Researcher: The target is a leucine-rich repeat domain-containing protein from Streptomyces. Its site is mostly strands, mixing charged and hydrophobic side chains.

Target sequence: MKIARRCGGWSEMFVTDEPWDPAYTERFEDGTCDGLVIGAPVRRKSGPAVDLAFLPDVEGLRSLRILSGVADLSPVTRCSGLVRLGLPVSATSELDLAGLPELRELEAPWPVVARSLPLLAALDVLVLPEWKGASLSALGSKPVLRKLRLESSREHVTDMEGAALFPALSELRLYGGRLARSELLAGAAALEDVSLLSAKTDAIDFVGALALLQRLELENSGDIASLAPVADHPALREVTVSGSTRVVDGDLSPLLDNVRLAFVAVERGHVHYSHAPREVRRG

Starting minibinder, 92 residues: MSEIYILFYQVDQDEAERAIRRIFRLYRINGRESARKNIREFIEEFIPDVSEDLVYDLVMFFLYRFGSKHYSEDEIEEVADEFVEVYEEMNK

Computed backbone of the complex, before any changes:
């Protein structure tokens, strides 16, 4: 095993490609480390699943990150002092989070945590691969949530209803899928950073209502009706229009009209655009 | 290889991914020179203590992990070469 100290964060023990040794608990008990990274990062077809039976014996464990497949997640429910939990995307068994009252940071496949997650109001950071919720309201009220990442299949549609449940949300990253009723994102009024990464939307009208928005990334975001909401935005500093993202009305003048923008990237030109991309680039 | 994994998992994955994707966008849009400032910032923030004999492999691991679904192997290798050049300049 090796112990690595993260700057401004956890002191983590790395137990990779080796079995757990009961003697390792001493490092958690004496305060040498408070986090555990376990499992083999190398994918193997027939490799053993990570055995978690030892977890209840680890006093002082506050951060747990599992890198490889786990057959039984139930020992995690006994780690009531956990503040941070990261599960691999290959995790498939359901985990009840009701026993983790101190949990503030969660990365886990949506299907693994979907039943109990709506009840966890204290989360600060939430990352959900395999997102399958029909709307943002499926997450439940999250009054202190600052960062949300949803990763979904190309075909998945998420209704933006429920954005108002996140009054403190400052960063939203949507990877994959399609947004329905994107105007409802205006309900997450604290948003400072919105990234649509292969996440399709027909419009960005919500930008006009997000007075604190500083960064907007539209990578592979589909056919966007208009950039008009950018033109007079009071706080926006960075706009990226990249990959296959196309502006339907062809008017790029909002990017020039907003003199507060410190960074503008437009990757592709189109014959119907008012400007060549290089004419609007800034920074 | 376990050293690469430890170095990789010591950083905030979402912040590192954001930085890597920004570097790819700058590189693609404005060419190699426009991305160099962001490459320097990435090295300083996420891998400040990486040794010369590990830098290429660690950078390739970051670029494949966060870029392989969106960028070609040629693009990944070009950005990796740029990282090594910036790293070498920083350590003169």
């Amino acid at each position: 095993m090796k112990i690595a100290r993260r700057c401004g964060g956890w002191s983590e023990m790395f137990v990779t490609d080796e079995p757990w040794d009961p003697a390792y608990t001493e490092r958690f008990e004496d305060g040498t480390c408070d986090g555990l990274v376990i499992g083999a990062p190398v994918r193997r077809k027939s490799g053993p699943a990570v055995d978690l039976a030892f977890l209840p014996d680890v006093e002082g464990l506050r951060s747990l990150r599992i890198l490889s497949g786990v057959a039984d997640l139930s020992p995690v429910t006994r780690c009531s002092g956990l503040v941070r939990l990261g599960l691999p995307v290959s995790a498939t068994s359901e985990l009840d989070l009701a026993g983790l009252p101190e949990l503030r940071e969660l990365e886990a496949p949506w299907p693994v945590v979907a039943r109990s997650l709506p009840l966890l109001a204290a989360l600060d950071v939430l990352v959900l691969p395999e997102w399958k919720g029909a709307s943002l309201s499926a997450l439940g009220s999250k009054p202190v949530l600052r960062k949300l990442r949803l990763e979904s299949s190309r075909e998945h549609v998420t209704d933006m209803e429920g954005a108002a449940l996140f009054p403190a949300l400052s960063e939203l990253r949507l990877y994959g899928g399609r947004l329905a009723r994107s105007e409802l994102l205006a309900g997450a009024a604290a948003l400072e950073d919105v990234s649509l990464l292969s996440a399709k939307t027909d419009a960005i009208d919500f930008v006009g209502a997000l007075a604190l928005l500083q960064r907007l990334e539209l990578e592979n975001s589909g056919d966007i009706a208009s950039l008009a909401p950018v033109a007079d935005h009071p706080a926006l500093r960075e706009v990226t229009v990249s990959g296959s993202t196309r502006v339907v009305d062809g008017d790029l003048s909002p990017l020039l009209d907003n003199v507060r923008l410190a960074f503008v990237a437009v990757e592709r030109g189109h014959v119907h655009y008012s400007h060549a991309p290089r004419e609007v680039r800034r920074g | 290889m376990s050293e690469i994994y430890i170095l990789f998992y010591q950083v905030d994955q979402d912040e590192a991914e954001r930085a890597i994707r920004r570097i790819f966008r700058l590189y693609r849009i404005n060419g190699r020179e426009s991305a160099r400032k962001n490459i320097r910032e990435f090295i300083e923030e996420f891998i400040p203590d990486v040794s010369e004999d590990l830098v290429y492999d660690l950078v390739m691991f970051f670029l494949y992990r966060f870029g392989s679904k969106h960028y070609s192997e040629d693009e990944i290798e070009e950005v990796a070469d740029e990282f090594v050049e910036v790293y070498e300049e920083m350590n003169k």

Modeller: These structures and outcomes are predictions, so experiments might disagree. Each step edits the best design so far and is judged against it, and only improvements carry forward.

Researcher: Does changing binder His70 to Thr tighten binding?

Modeller: No, predicted binding is essentially unchanged. This loop histidine only grazes target Tyr175, Ser198 and Glu219, and threonine makes no lasting contact, so little seems at stake.

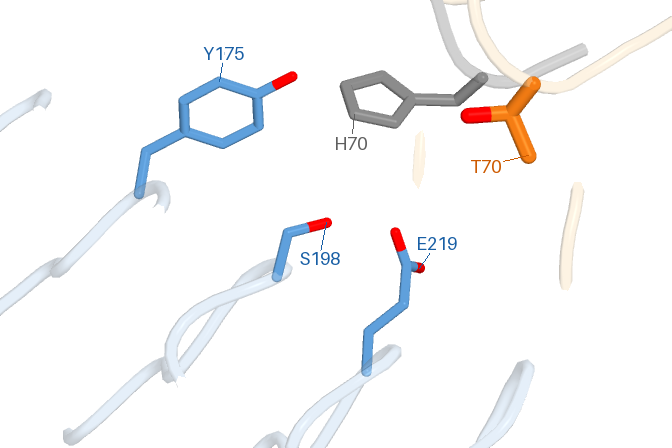
His70 to Thr near target Tyr175, Ser198 and Glu219, with the old side chain gray, the new orange and target residues blue. The close-ups each come from a single predicted structure, whose polar contacts are dashed; some don't hold up in repeat predictions, and the text doesn't count them.

Researcher: Is binding increased, decreased or unchanged by Arg18 to Lys?

Modeller: Increased, in the prediction, so Lys18 stays. In helix 2, arginine pairs with target Asp193 but lies against the positive Arg173 and Arg215. Lysine pairs with target Glu171 instead. Its smaller charged group may suit this crowded spot, although target Lys147 is close.

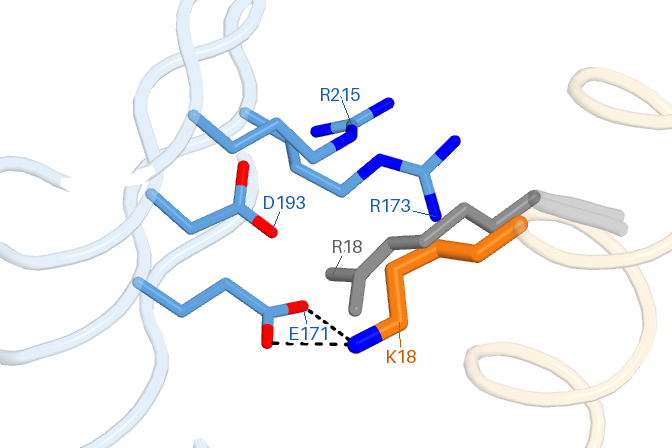
Arg18 to Lys among target Glu171, Arg173, Asp193 and Arg215.

Researcher: True or false: Ile6 to Lys, Val11 to Ala and Arg25 to Lys leave binding about equal.

Modeller: False; predicted binding is worse. Position 6, in helix 1, trades packing against target Lys2 and Phe14 for a salt bridge to Asp17. Lys25 pairs with target Glu217 and Glu219 but loses arginine's hydrogen bond to Thr240, while position 11 remains peripheral. Lost hydrophobic packing is one plausible cost.

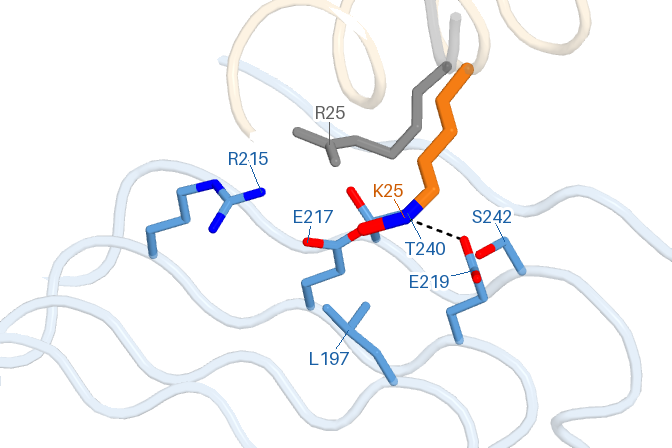
Arg25 to Lys near target Glu217, Glu219 and Thr240.

Researcher: Do Glu17 to Met, Arg25 to Leu and Asn30 to Val strengthen binding?

Modeller: No, computed binding is about the same. Leu25 settles against target Thr240, Phe263 and Ala265. However, Met17 gives up bonds to target Arg149 and Tyr175, and Val30 loses hydrogen bonds to the target backbone. Gains and losses may cancel.

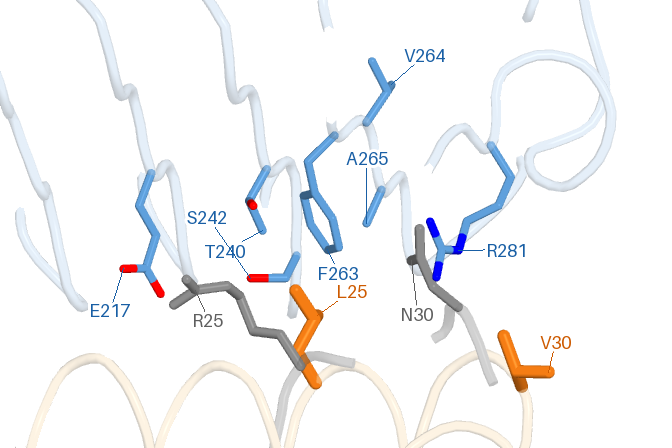
Arg25 to Leu and Asn30 to Val near target Thr240, Phe263 and Arg281.

Researcher: How would you classify Glu45 to Asp, Lys69 to Arg and His70 to Leu?

Modeller: As a predicted decrease. Arg69 hydrogen-bonds to target Tyr175 but brings positive charge near Arg149. Leu70 loses the hydrogen bond that histidine now makes to target Glu219. Either loop edit could hurt, while position 45 stays off the interface.

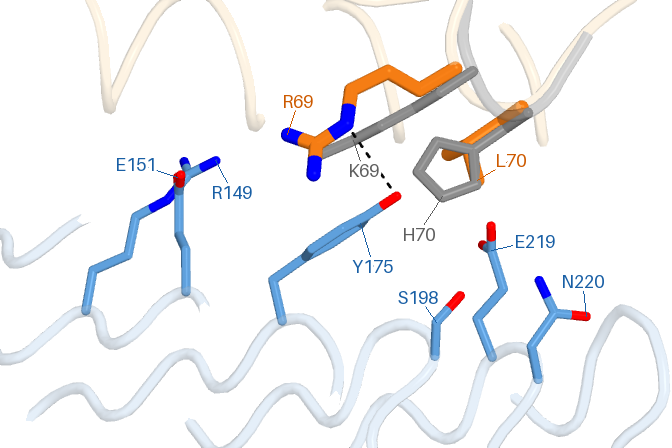
His70 to Leu and Lys69 to Arg near target Arg149, Tyr175 and Glu219.

Researcher: Binding stays about equal with Tyr9 to Leu, Glu17 to Leu and Arg22 to Phe. True?

Modeller: False; it is predicted to be far worse. Leu9 keeps tyrosine's main contacts, but positions 17 and 22 lose their salt bridges to target Arg149 and Glu238. Laying Phe22 against target Phe263 apparently cannot compensate.

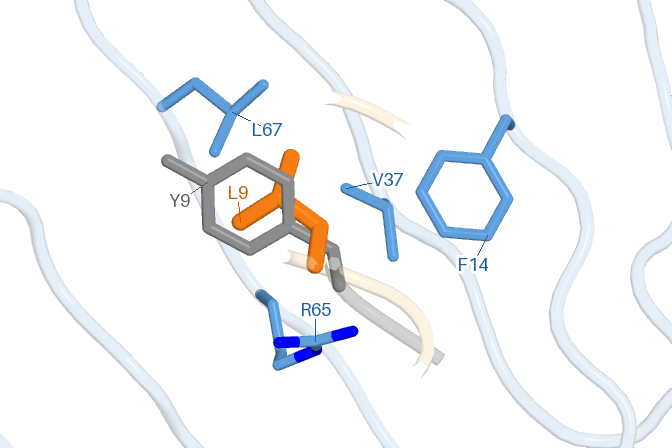
Tyr9 to Leu beside target Phe14, Val37, Arg65 and Leu67.

Researcher: Is binding tighter with Ile4 to Val, Gln10 to Met and Arg25 to Leu?

Modeller: Yes, it is modelled as tighter, and all three carry forward. Leu25 replaces a charge near target Arg215 with nonpolar contact across Thr240, Phe263 and Ala265. Met10 rests on target Ala4, which glutamine only brushes, and Val4 is off the interface. Better packing probably helps, though no edit is isolated.

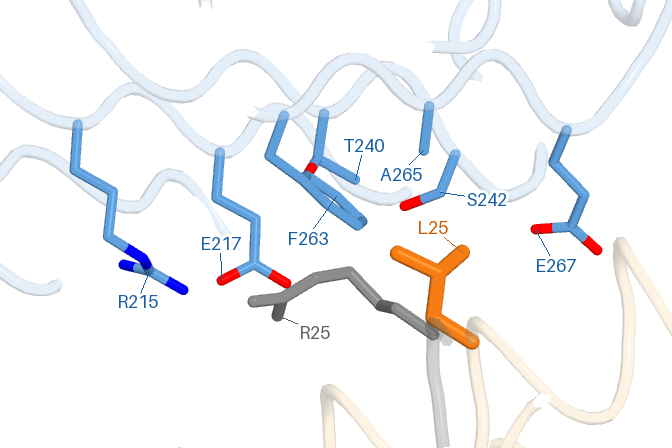
Arg25 to Leu near target Arg215, Thr240, Phe263 and Ala265.

Researcher: Does Glu17 to Lys raise binding, lower it or leave it alone?

Modeller: It lowers predicted binding. This helix 2 glutamate forms a salt bridge with target Arg149 and a hydrogen bond with Tyr175. Lysine keeps neither, suggesting that this basic patch prefers an acid.

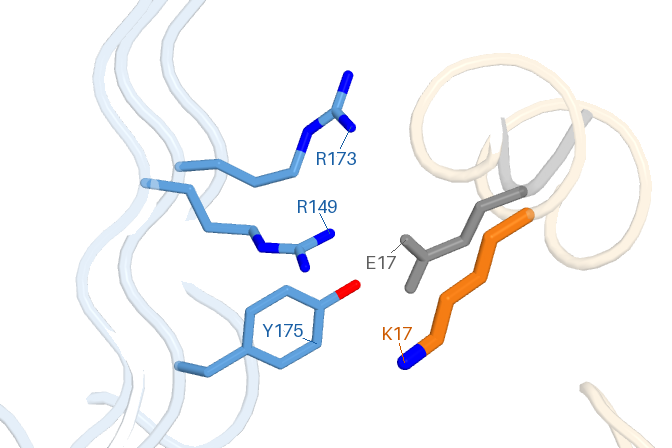
Glu17 to Lys near target Arg149, Arg173 and Tyr175.

Researcher: True or false: Arg21 to Glu binds about equally.

Modeller: True, by prediction. Arginine pairs with target Glu217 and Glu219 while sitting near Arg173. Glutamate reverses this, bonding to target Arg173 and Tyr175 while sitting near Glu217. Either charge seems to meet both attraction and repulsion.

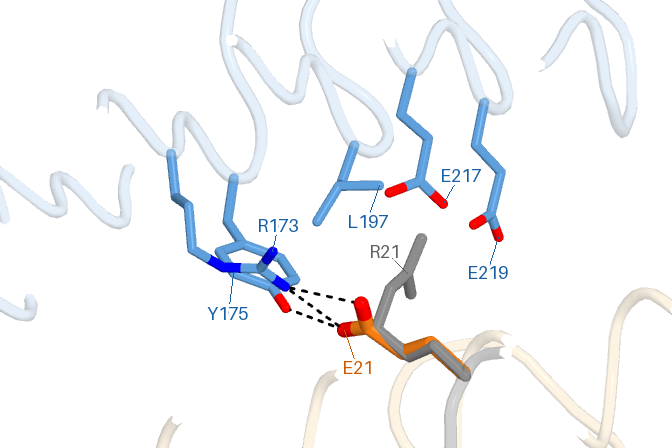
Arg21 to Glu among target Arg173, Tyr175, Glu217 and Glu219.

Researcher: Does Glu17 to Leu alone bind more tightly?

Modeller: No, computed binding is weaker. Leucine cannot keep the polar bonds to target Arg149 and Tyr175. Binder Asp14 picks up a salt bridge to that arginine, apparently without making up the loss.

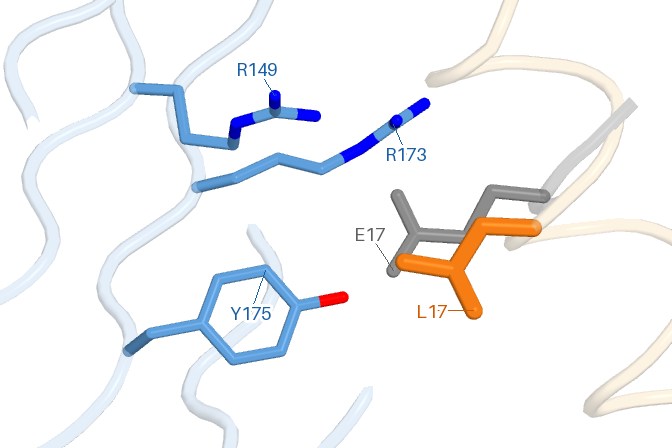
Glu17 to Leu near target Arg149, Arg173 and Tyr175.

Researcher: Classify the effect of Glu17 to Arg, Arg22 to Lys and Tyr71 to Phe.

Modeller: A large predicted decrease. Arg17 faces target Arg149 with like charge, probably turning attraction into repulsion. Lys22 keeps the bridge to target Glu238 but loses contact with Phe263, as does binder Leu25. Position 71 has little contact either way.

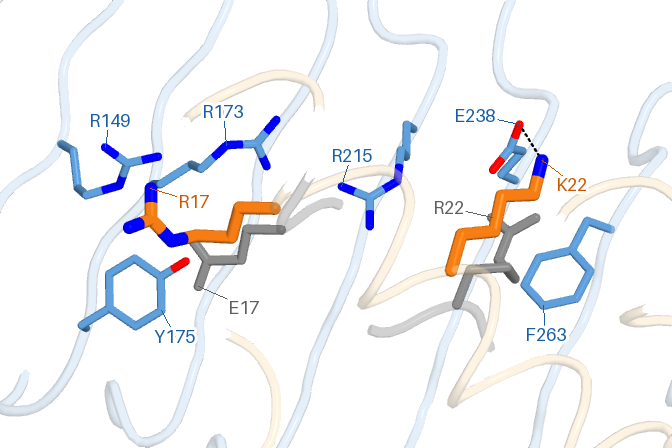
Arg22 to Lys and Glu17 to Arg near target Arg149, Glu238 and Phe263.

Researcher: Is it true that Ile6 to Met, Leu25 to Thr and Ile29 to Tyr leave binding similar?

Modeller: No, modelled binding is worse. Met6 retains isoleucine's partners, and Tyr29 adds a hydrogen bond to target Glu267. The smaller, polar Thr25 hardly reaches target Thr240, Phe263 and Ala265, which may explain the decline.

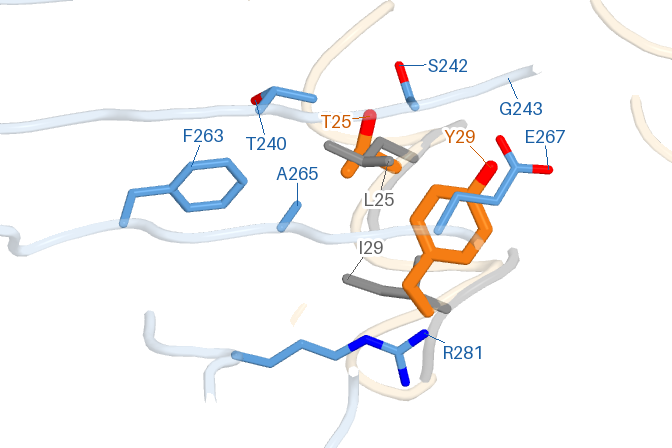
Ile29 to Tyr and Leu25 to Thr near target Thr240, Phe263 and Glu267.

Researcher: Does Ile29 to Trp give a tighter complex?

Modeller: No, a weaker one is predicted. At the end of helix 2, isoleucine contacts target Glu267 and Arg281, with a backbone hydrogen bond to the latter. Tryptophan keeps only the packing against that arginine, perhaps because it is too bulky.

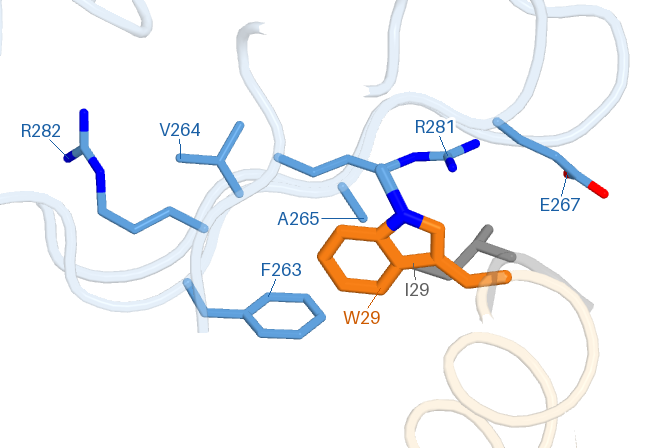
Ile29 to Trp beside target Glu267 and Arg281.

Researcher: Is binding up, down or unchanged with Arg22 to Asn, Leu26 to Met and Arg28 to Ser?

Modeller: Essentially unchanged, as computed. Asn22 lets go of target Glu238 and Phe263, Met26 still covers that phenylalanine, and Ser28 swaps a salt bridge to target Glu267 for a hydrogen bond. New hydrogen bonds from binder Ser68 and His70 may offset the losses.

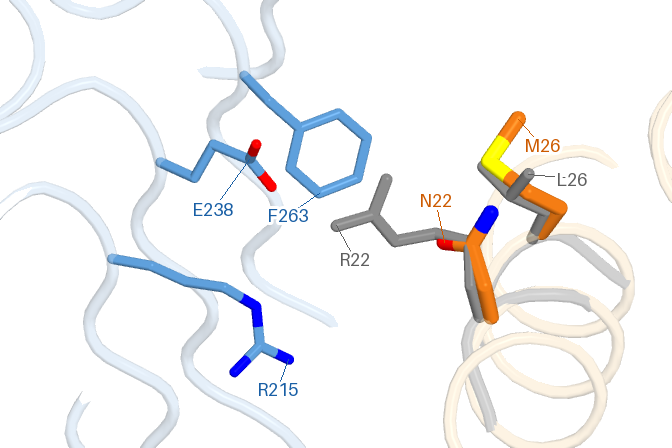
Arg22 to Asn and Leu26 to Met near target Glu238 and Phe263.

Researcher: True or false: binder edits Gly31 to Ala, Arg65 to Val and Lys69 to Asp leave binding about equal.

Modeller: False; predicted binding is better, and all three are kept. Ala31, in a loop, just brushes target Arg281, and the other positions make no stable contact before or after. Their contacts do not explain the gain.

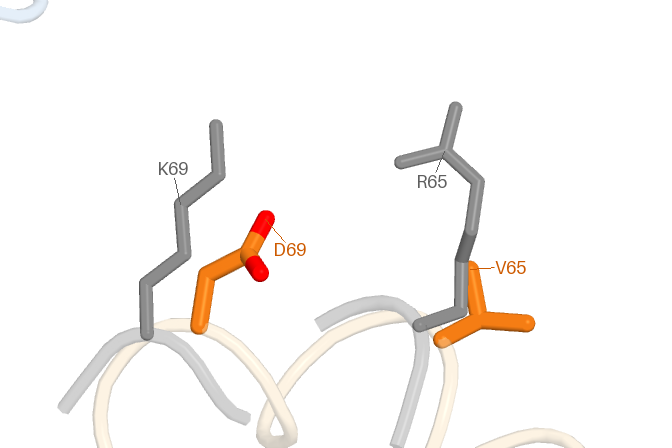
Binder Lys69 to Asp and Arg65 to Val, with no target residue close enough to draw.

Researcher: Do Tyr9 to Leu, Ile29 to Pro and Ala31 to Ile tighten binding?

Modeller: No, predicted binding is far weaker. Tyr9 now lies across target Glu12, Phe14, Val37 and Arg65, whereas leucine manages only Leu67 and a backbone hydrogen bond to Arg65. Pro29 loses target Glu267 and may distort the end of the helix, while Ile31 finds no partner.

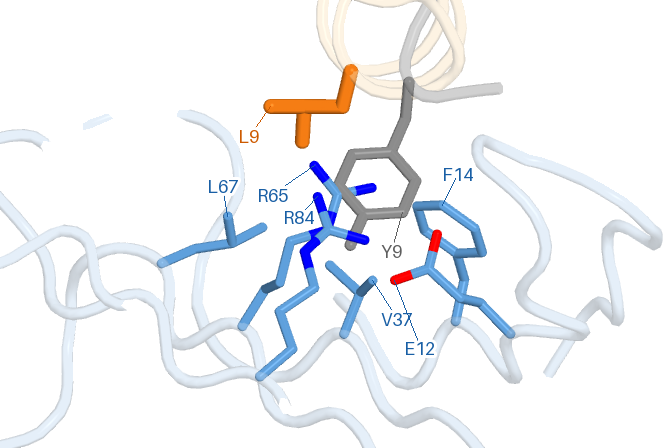
Tyr9 to Leu among target Glu12, Phe14, Val37, Arg65 and Leu67.

Researcher: Which way, if any, do Ile6 to Leu, Asp12 to Tyr and Glu17 to Gln move binding?

Modeller: Sharply down, in the prediction. Leu6 loses target Lys2 and Phe14, and Gln17 reduces salt bridges with target Arg149 and Arg173 to hydrogen bonds. Tyr12 reaches target Arg65, but the binder shifts and helix 1 sheds other contacts, so blame is hard to assign.

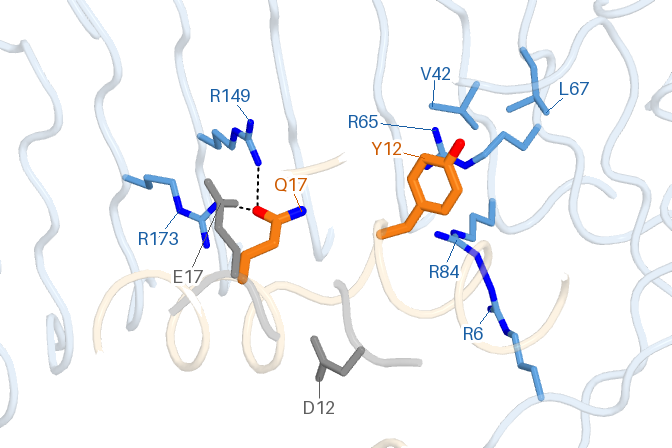
Glu17 to Gln and Asp12 to Tyr near target Arg65, Arg149 and Arg173.

Researcher: Which design is best overall?

Modeller: The one carrying Val4, Met10, Lys18, Leu25, Ala31, Val65 and Asp69. It is predicted to bind far better than the start, with a confidently modelled interface.

Final sequence: MSEVYILFYMVDQDEAEKAIRRIFLLYRINARESARKNIREFIEEFIPDVSEDLVYDLVMFFLYVFGSDHYSEDEIEEVADEFVEVYEEMNK

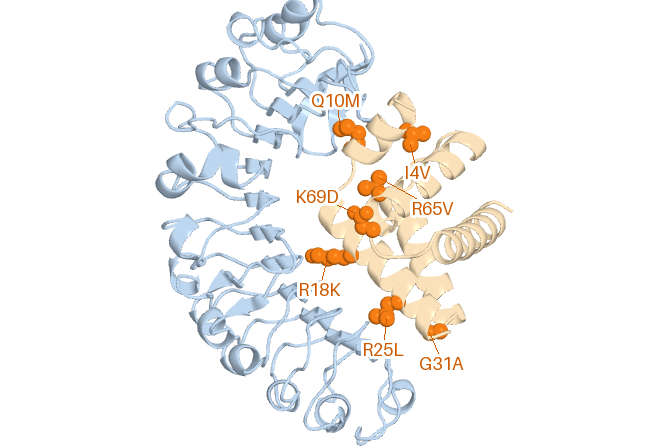
The final complex, with the target pale blue, the binder pale orange and changed side chains as orange spheres.

Researcher: What does this target want from a binder?

Modeller: The predictions favor hydrophobic contacts on either side of a charged centre. In helix 1, binder Tyr5, Ile6, Tyr9 and Met10 surround target Phe14. In helix 2, Leu25 and Leu26 cover the patch around target Thr240, Phe263 and Ala265, with Ile29 beside target Glu267.

Between these patches, they favor an acid at binder position 17, facing target Arg149 and Arg173, and lysine over arginine at 18, reaching target Glu171 and Asp193. Binder position 21 accepts either charge, and the salt bridges from 22 and 28 appear replaceable in at least one combination.

They argue against removing Glu17's charge or putting tryptophan at 29. Less certainly, because these edits come in groups, they also disfavor replacing Ile6 or Tyr9, placing threonine at 25 or placing proline at 29.